Student: The target is an amidase from an unclassified Pseudonocardia, possibly just one domain of it: MSVITKLRSEVDVVLTRLAAARAAGLPYETYLHRAHLQDLMDTAARHGVDPDTWVDRSTLPLPTLTDP

The starting antibody Fv, with heavy (HC) and light (LC) chains each numbered sequentially, is: VH: EVQLVESGGGLVQPGGSLRLSCAASGFDVSKRVIHWVRQAPGKGLEWVAGIILGGGLIYYADSVKGRFTISADTSKNTAYLQMNSLRAEDTAVYYCARANVSLEGAMEYWGQGTLVTVSS VL: DIQMTQSPSSLSASVGDRVTITCRASQFVNPYSLAWYQQKPGKAPKLLIYGASNLQSGVPSRFSGSGSGTDFTLTISSLQPEDFATYYCQQHGSFPLTFGQGTKVEIK

The two are predicted to dock like this:
């Protein structure tokens, strides 16, 4: 399985988990999955993929990773 | 090499205060998840507090709420646990640990621990 | 709060034995929020299994994890001398994060 195909598969799994955590009102799980998704999207970009072709950012919770 | 080093433990009387430090190297604590976990002598592991530095989220165990404060200083790459109104039951080895979001939030790296003894 | 209860609390076993440790949660726990740790005396815990069944890098393949819902299992297929330690399960899906009480594995 190619690196890109594997990354896409991991993105899809994490998107499903993120949606479930949001629906269940679980703030830590929501944060963890959103952060994991961001890492995968950054990895995809490093491999020349525009992550916006895989993920609609407008449907995601804000990534809570900001500098204090 | 990722490393966490706790310091600041010691002997203190009930009602006293201590500040623990968790110095990080090999990674930037900003945008990371740090937890404090303690272990009383001969007992199991107990989660105490967590900080999600990228999101400003802070959580405490009920047994320490209002007495302990978790914080971080990103310029020193260090997380802190301020412990006030200490009680005998707070006696434990205190570990800091970093959760890894790619490992589903599991605590991948742990420090060596620092001993806090609360005794008359 | 989600209470994690391990069974047994301790066991004695011989090198080469198959060892099974169970962890029961008082409420549903997503498998991806379940981890297992090993701790030797005087040392910090070490991550063994994350997401209920995924082996952490550098952990021998004789360790495996399984389970879902409320029942989770750590298995050591052929116990080695370096495996005598205390084992903890832990959930991090819901605050407060909670550990099982530990299972001490001793040499027979």
């Amino acid at each position: 399985m190619s690196v890109i195909t594997k990354l896409r598969s991991e993105v899809d799994v994490v998107l499903t988990r993120l949606a479930a955590a949001r629906a269940a009102g679980l703030p830590y799980e929501t944060y963890l999955h959103r952060a994991h998704l961001q890492d995968l999207m950054d990895t995809a970009a490093r491999h020349g993929v525009d992550p916006d072709t895989w993920v609609d950012r407008s449907t995601l919770p804000l990534p809570t990773l900001t500098d204090p | 090499e990722v490393q966490l080093v706790e310091s600041g433990g010691g002997l203190v009387q009930p009602g006293g205060s201590l500040r623990l430090s968790c110095a990080a190297s090999g990674f930037d604590v900003s945008k990371r998840v740090i937890h404090w976990v303690r272990q009383a002598p001969g007992k199991g592991l107990e989660w105490v507090a967590g900080i999600i530095l990228g999101g400003g989220l802070i959580y405490y165990a009920d047994s320490v709420k209002g007495r302990f404060t978790i914080s971080a200083d990103t310029s020193k790459n260090t997380a802190y646990l301020q412990m006030n109104s200490l009680r005998a039951e707070d006696t434990a080895v205190y570990y800091c640990a970093r959760a890894n979001v790619s490992l589903e939030g599991a605590m991948e790296y742990w420090g060596q621990g620092t001993l806090v003894t609360v005794s008359s | 709060d989600i209470q994690m209860t391990q069974s047994p609390s301790s066991l004695s076993a011989s090198v080469g034995d198959r060892v099974t440790i169970t962890c029961r949660a008082s409420q549903f726990v997503n498998p991806y929020s379940l981890a297992w740790y090993q701790q030797k005396p005087g040392k910090a815990p070490k991550l063994l299994i994350y997401g209920a069944s995924n082996l952490q890098s550098g952990v021998p393949s004789r360790f495996s994890g399984s389970g879902s819902g409320t029942d989770f299992t750590l298995t050591i297929s052929s116990l080695q001398p370096e495996d005598f330690a205390t084992y903890y399960c832990q959930q991090h899906g819901s605050f407060p994060l909670t550990f099982g009480q530990g299972t001490k594995v001793e040499i027979k």

Tutor: All structures and binding effects here are computed estimates, untested by experiment.

Student: Would HC p.Gly54Glu disrupt binding to the target?

Tutor: No, predicted binding looks undisturbed. Gly54, in CDR-H2, has no stable contact, and glutamate only grazes target Tyr31 and Thr64, apparently too lightly to matter. The starting design stays.

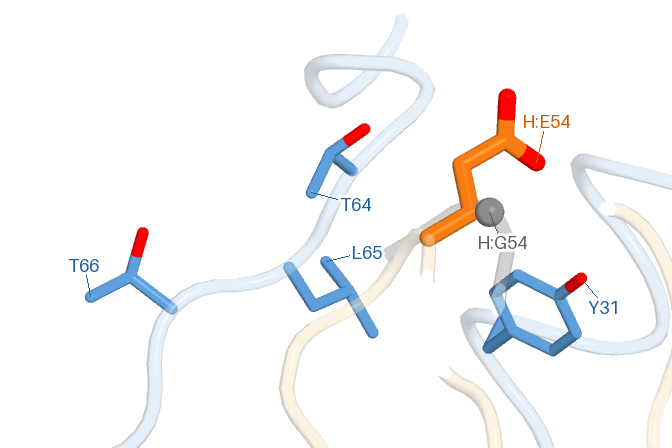
HC p.Gly54Glu near target Tyr31 and Thr64, with the old residue gray, the new orange and the target blue. Here and below, any dashes link polar atoms that lie close in one sampled model; some don't hold up in repeat predictions, and the text doesn't count them.

Student: Is binding lost with HC p.Ile52Leu/LC p.Tyr32Asn?

Tutor: Yes, predicted binding declines, so neither is kept. In CDR-H2, leucine rests against target Tyr28 and Tyr31 just as isoleucine does. In CDR-L1, Tyr32 lies against target Arg17, Glu29 and His33 and hydrogen-bonds to Glu29, whereas the smaller asparagine only brushes Arg17. Losing the ring is the likelier cause, though neither mutation is tried alone.

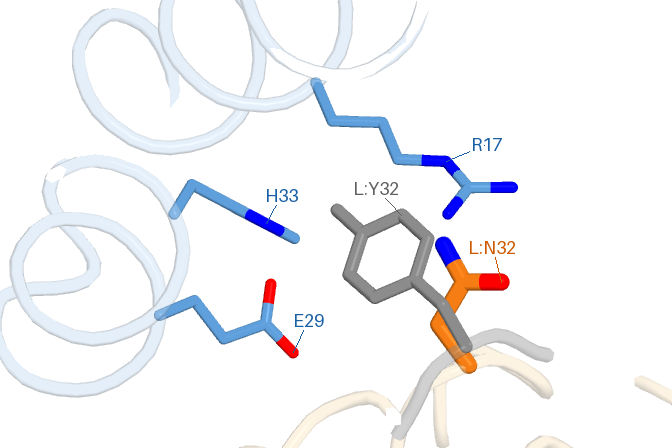
LC p.Tyr32Asn with target Arg17, Glu29 and His33.

Student: If HC p.Val33Lys/p.Glu104Gln were made, would binding suffer?

Tutor: Yes, modeled binding would suffer, and the antibody sits differently. Val33 in CDR-H1 packs against target Tyr28 and Tyr31, while Glu104 in CDR-H3 forms a salt bridge with target Arg17. In the new pose, Lys33 pairs with target Asp50 and Asp52 but lies near the like-charged Arg57, and Gln104 hydrogen-bonds to the Asp52 backbone. Charging a hydrophobic contact or neutralizing the salt bridge could each be responsible. Both are dropped.

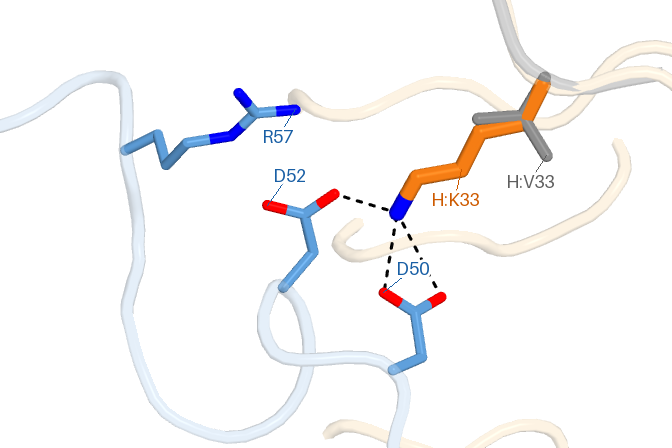
HC p.Val33Lys with target Asp50, Asp52 and Arg57, the old binder overlaid on the new pose.

Student: Would HC p.Tyr59Met make the binder better?

Tutor: Probably not; the prediction looks unchanged. Tyr59 in CDR-H2 skims target Pro27, while flexible methionine settles against target Tyr28. HC Leu57 also reaches Tyr28, and HC Val101 gains packing with target Leu32 and a backbone hydrogen bond to His36. These additions bring no clear benefit, so tyrosine stays.

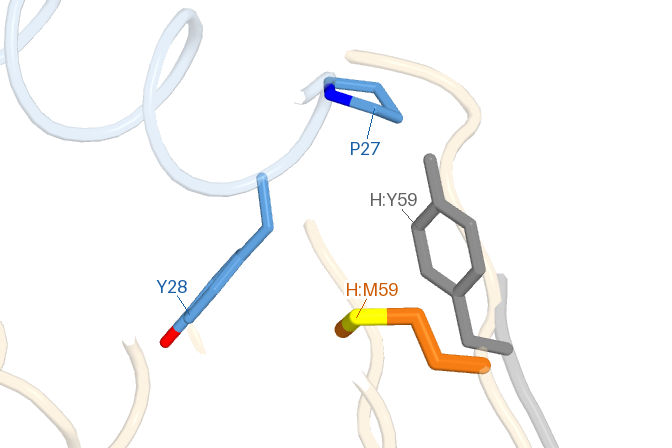
HC p.Tyr59Met with target Pro27 and Tyr28.

Student: Would LC p.Ser33Asn disrupt binding?

Tutor: No, it enhances predicted binding and becomes the best design so far. Both side chains hydrogen-bond from CDR-L1 to target Glu29. Elsewhere, HC Leu57 now packs against target Pro27 and HC Tyr59 against Tyr28, while LC Leu97 leaves Tyr28. The longer amide may keep the bond while letting the antibody seat more comfortably.

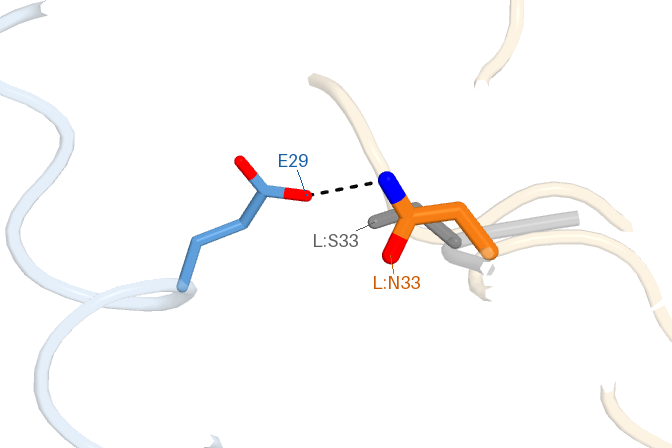
LC p.Ser33Asn with target Glu29.

Student: Is binding lost with HC p.Ala99Ser?

Tutor: Yes, computed binding falls below the best design so far, and alanine stays. Either residue at this CDR-H3 position only grazes target Tyr28, but HC Leu57 loses target Pro27. A hydroxyl may be unwelcome beside the ring, though the contacts explain little.

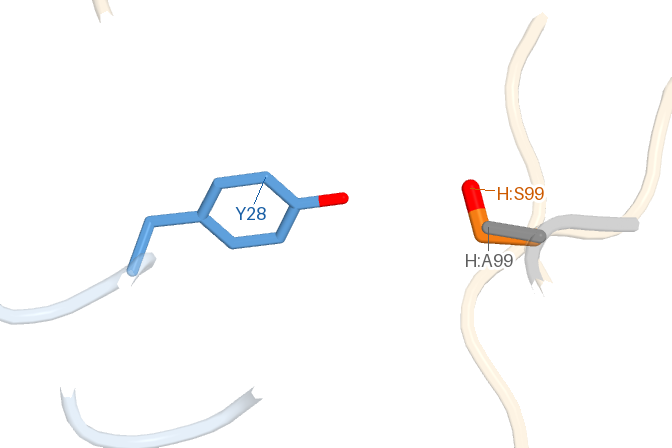
HC p.Ala99Ser with target Tyr28.

Student: If LC p.Phe95Tyr were made, would binding suffer?

Tutor: Yes, it is expected to, so phenylalanine stays. Both rings pack from CDR-L3 against target Tyr28, so the contacts don't show why. Perhaps the added hydroxyl sheds water without finding a partner.

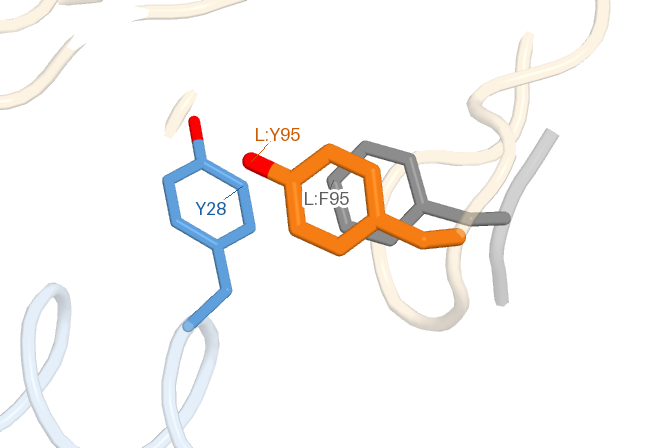
LC p.Phe95Tyr with target Tyr28.

Student: Would HC p.Gly105Ser make the binder better?

Tutor: Probably not; the prediction looks far worse, and the mutation is discarded. Gly105 in CDR-H3 lightly touches target Leu32, and with serine the complex cannot be modeled reliably. There may be no room for a side chain, or the loop may need a backbone shape that glycine allows.

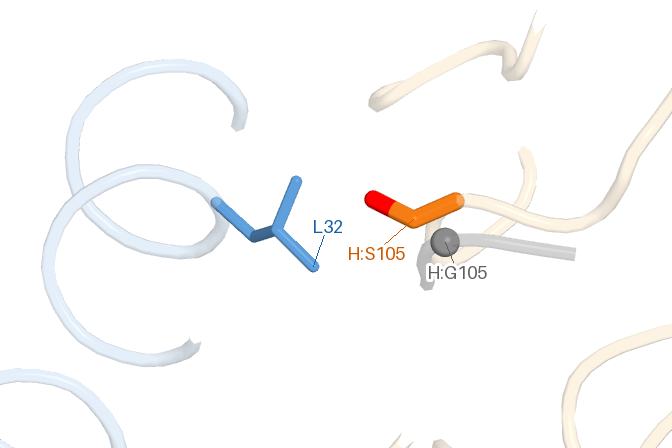
HC p.Gly105Ser with target Leu32.

Student: Would HC p.Ser102Tyr disrupt binding?

Tutor: Yes, predicted binding weakens, so serine stays. Ser102 in CDR-H3 hydrogen-bonds to target Asp39, whereas tyrosine lies against Asp39 and Pro68. HC His35 and LC Leu97 gain packing on target Tyr28, but HC Leu57 and Tyr59 lose Pro27 and Tyr28, respectively. The bulky ring seems to shift the fit.

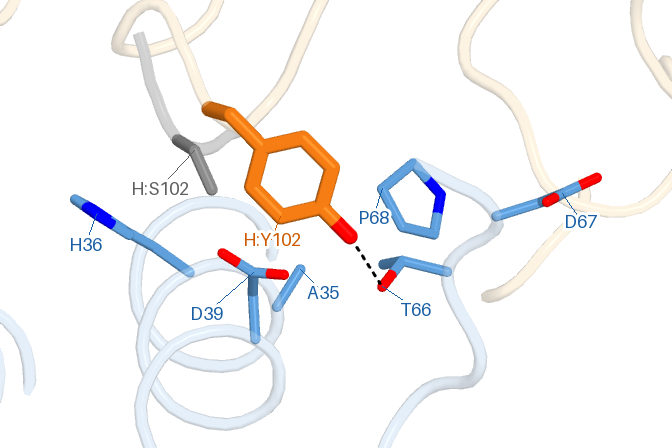
HC p.Ser102Tyr with target residues including Asp39 and Pro68.

Student: Is binding lost with HC p.Val101Tyr?

Tutor: Yes, it declines in the model, and valine is retained. From CDR-H3, Val101 nestles against target Leu32, Ala35 and His36, its backbone hydrogen-bonding to His36. Tyrosine keeps the Ala35 and His36 packing and reaches Asp39 and Thr66, but gives up Leu32 and that bond. HC Ser102 loses its bond to Asp39, and the packing around target Pro27 and Tyr28 shifts much as in the previous mutant. This helix surface appears to suit a compact side chain.

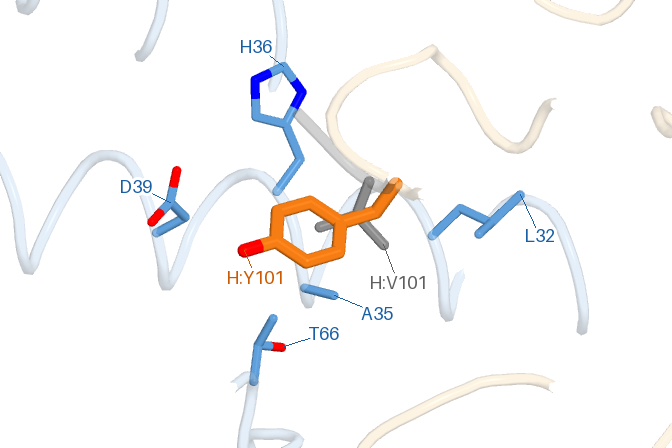
HC p.Val101Tyr with target Leu32, Ala35, His36, Asp39 and Thr66.

Student: If HC p.Gly54Glu/p.Gly55Ala were made, would binding suffer?

Tutor: No, predicted binding would actually improve, making this the best design so far. The CDR-H2 glycines only skim target Tyr31 and the loop around Thr64. Now Glu54 hydrogen-bonds to Tyr31 and packs against it and Thr64, while Ala55 sets its methyl against Tyr31. HC His35 gains packing on target Tyr28, though LC Tyr32 loses its bond to target Glu29. Replacing glycines may also steady the loop. Glu54 alone is neutral in the starting design and Ala55 is never tried alone, so the credit belongs to the pair.

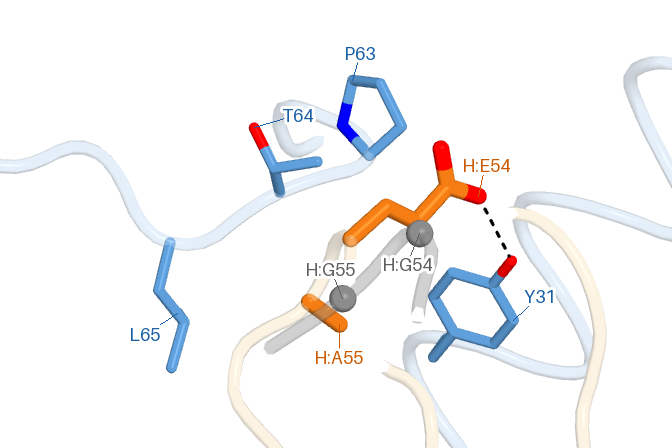
HC p.Gly54Glu/p.Gly55Ala with target Tyr31, Pro63, Thr64 and Leu65.

Student: Would HC p.Arg32Ala make the binder better?

Tutor: Probably, yes; the prediction improves, and this becomes the best design so far. Neither residue at this CDR-H1 position makes stable contact with the target, so contacts don't explain the gain. An indirect effect on loop shape or charge is possible.

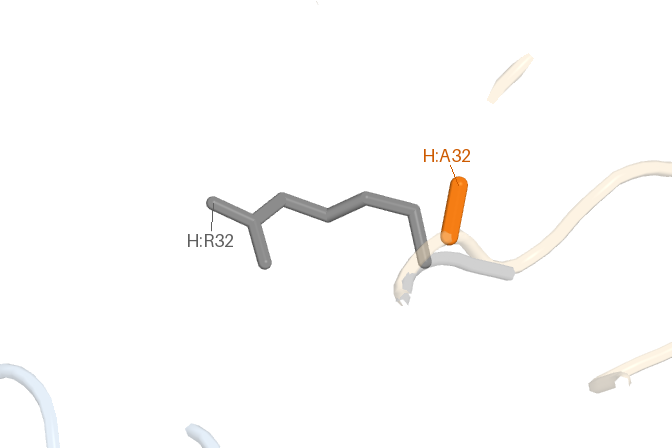
HC p.Arg32Ala, with no target residue close enough to draw.

Student: Would LC p.Phe95Tyr disrupt binding in this background?

Tutor: Yes, predicted binding drops sharply, and phenylalanine stays. Either ring still rests against target Tyr28, leaving the cause unclear, but the repeated loss suggests this spot dislikes the hydroxyl.

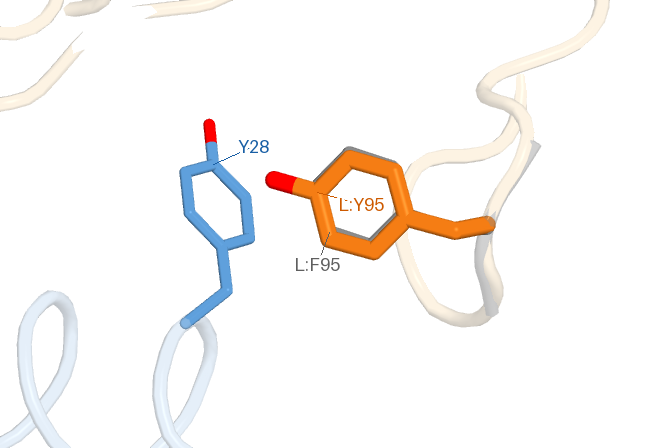
LC p.Phe95Tyr beside target Tyr28.

Student: Is binding lost with HC p.Tyr59Arg/LC p.Phe95Tyr?

Tutor: Yes, computed binding falls steeply, so neither is kept. LC Tyr95 stays against target Tyr28, but HC Arg59 abandons the tyrosine's contact with that ring and only brushes Pro27. HC Val101 loses target Leu32, while LC Tyr32 regains its bond to target Glu29 and LC Leu97 returns to Tyr28. Tyr95 alone gives a large drop too, so arginine's share is uncertain.

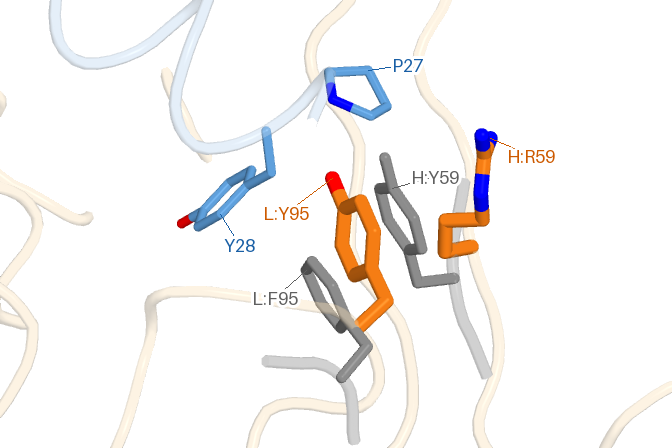
HC p.Tyr59Arg/LC p.Phe95Tyr with target Pro27 and Tyr28.

Student: If only HC p.Tyr59Arg were made, would binding suffer?

Tutor: Yes, it is predicted to suffer, though less than with the pair, and tyrosine stays. Arginine again leaves target Tyr28 and grazes Pro27. HC Leu57 reaching Tyr28 and LC Tyr32 bonding to target Glu29 do not compensate. Since methionine is tolerated earlier, this position seems to prefer an uncharged side chain that can pack.

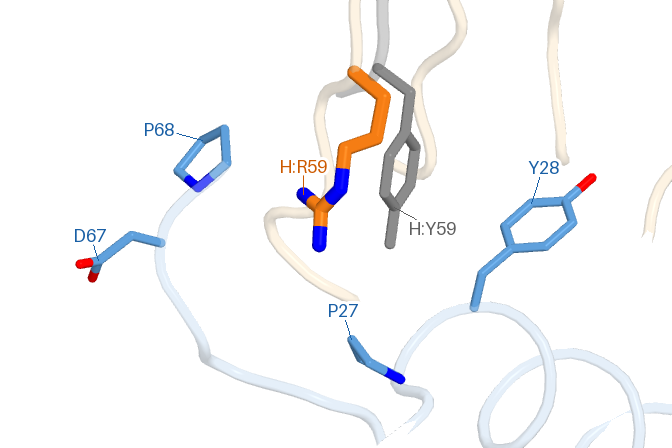
HC p.Tyr59Arg with target Pro27, Tyr28, Asp67 and Pro68.

Student: Would HC p.Ser102Thr make the binder better?

Tutor: Probably not; predicted binding looks unchanged, so serine stays. Threonine trades the hydrogen bond to target Asp39 for packing against His36 and Asp39, while HC Val101 loses His36. That bond thus looks replaceable, and tyrosine's trouble here is more likely its size.

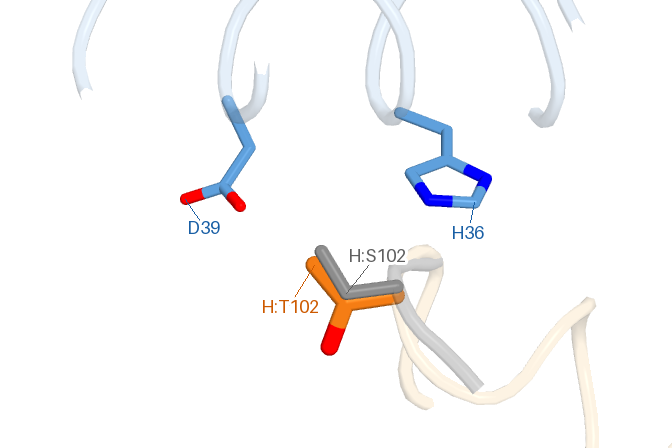
HC p.Ser102Thr with target His36 and Asp39.

Student: Which design is best overall?

Tutor: The one carrying HC p.Arg32Ala/p.Gly54Glu/p.Gly55Ala and LC p.Ser33Asn. It has a confidently modeled interface and is predicted to bind far better than the start. Its sequence is: VH: EVQLVESGGGLVQPGGSLRLSCAASGFDVSKAVIHWVRQAPGKGLEWVAGIILEAGLIYYADSVKGRFTISADTSKNTAYLQMNSLRAEDTAVYYCARANVSLEGAMEYWGQGTLVTVSS VL: DIQMTQSPSSLSASVGDRVTITCRASQFVNPYNLAWYQQKPGKAPKLLIYGASNLQSGVPSRFSGSGSGTDFTLTISSLQPEDFATYYCQQHGSFPLTFGQGTKVEIK

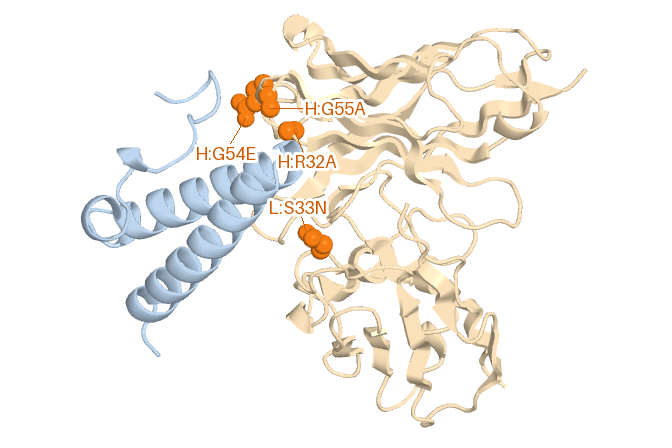
The final complex, target pale blue and binder pale orange, with side chains that differ from the start as orange spheres.

Student: What does this target want from a binder?

Tutor: The predictions favor mostly hydrophobic and aromatic packing around the target's helical Tyr28 and Tyr31. HC Val33 and Ile52 touch both rings. HC His35 hydrogen-bonds to Tyr28, HC Tyr59 and LC Phe95 pack against it, and HC Leu57 covers neighboring Pro27. At Tyr31, the favored pair is HC Glu54, a hydrogen-bond partner, and the small Ala55.

Along target Leu32, Ala35, His36 and Asp39, they favor a compact CDR-H3: valine at HC 101, serine or threonine at 102, and glycine at 105. Near target Arg17, the best design keeps the acidic HC Glu104 and the aromatic LC Tyr32, though each is only changed alongside another mutation. LC Asn33 and HC Ala32 are favored too, although neither is among the final model's main contacts.

The predictions argue against adding hydroxyls beside target Tyr28 at LC 95 or HC 99, arginine at HC 59, bulky rings at HC 101 or 102, and serine in place of HC Gly105.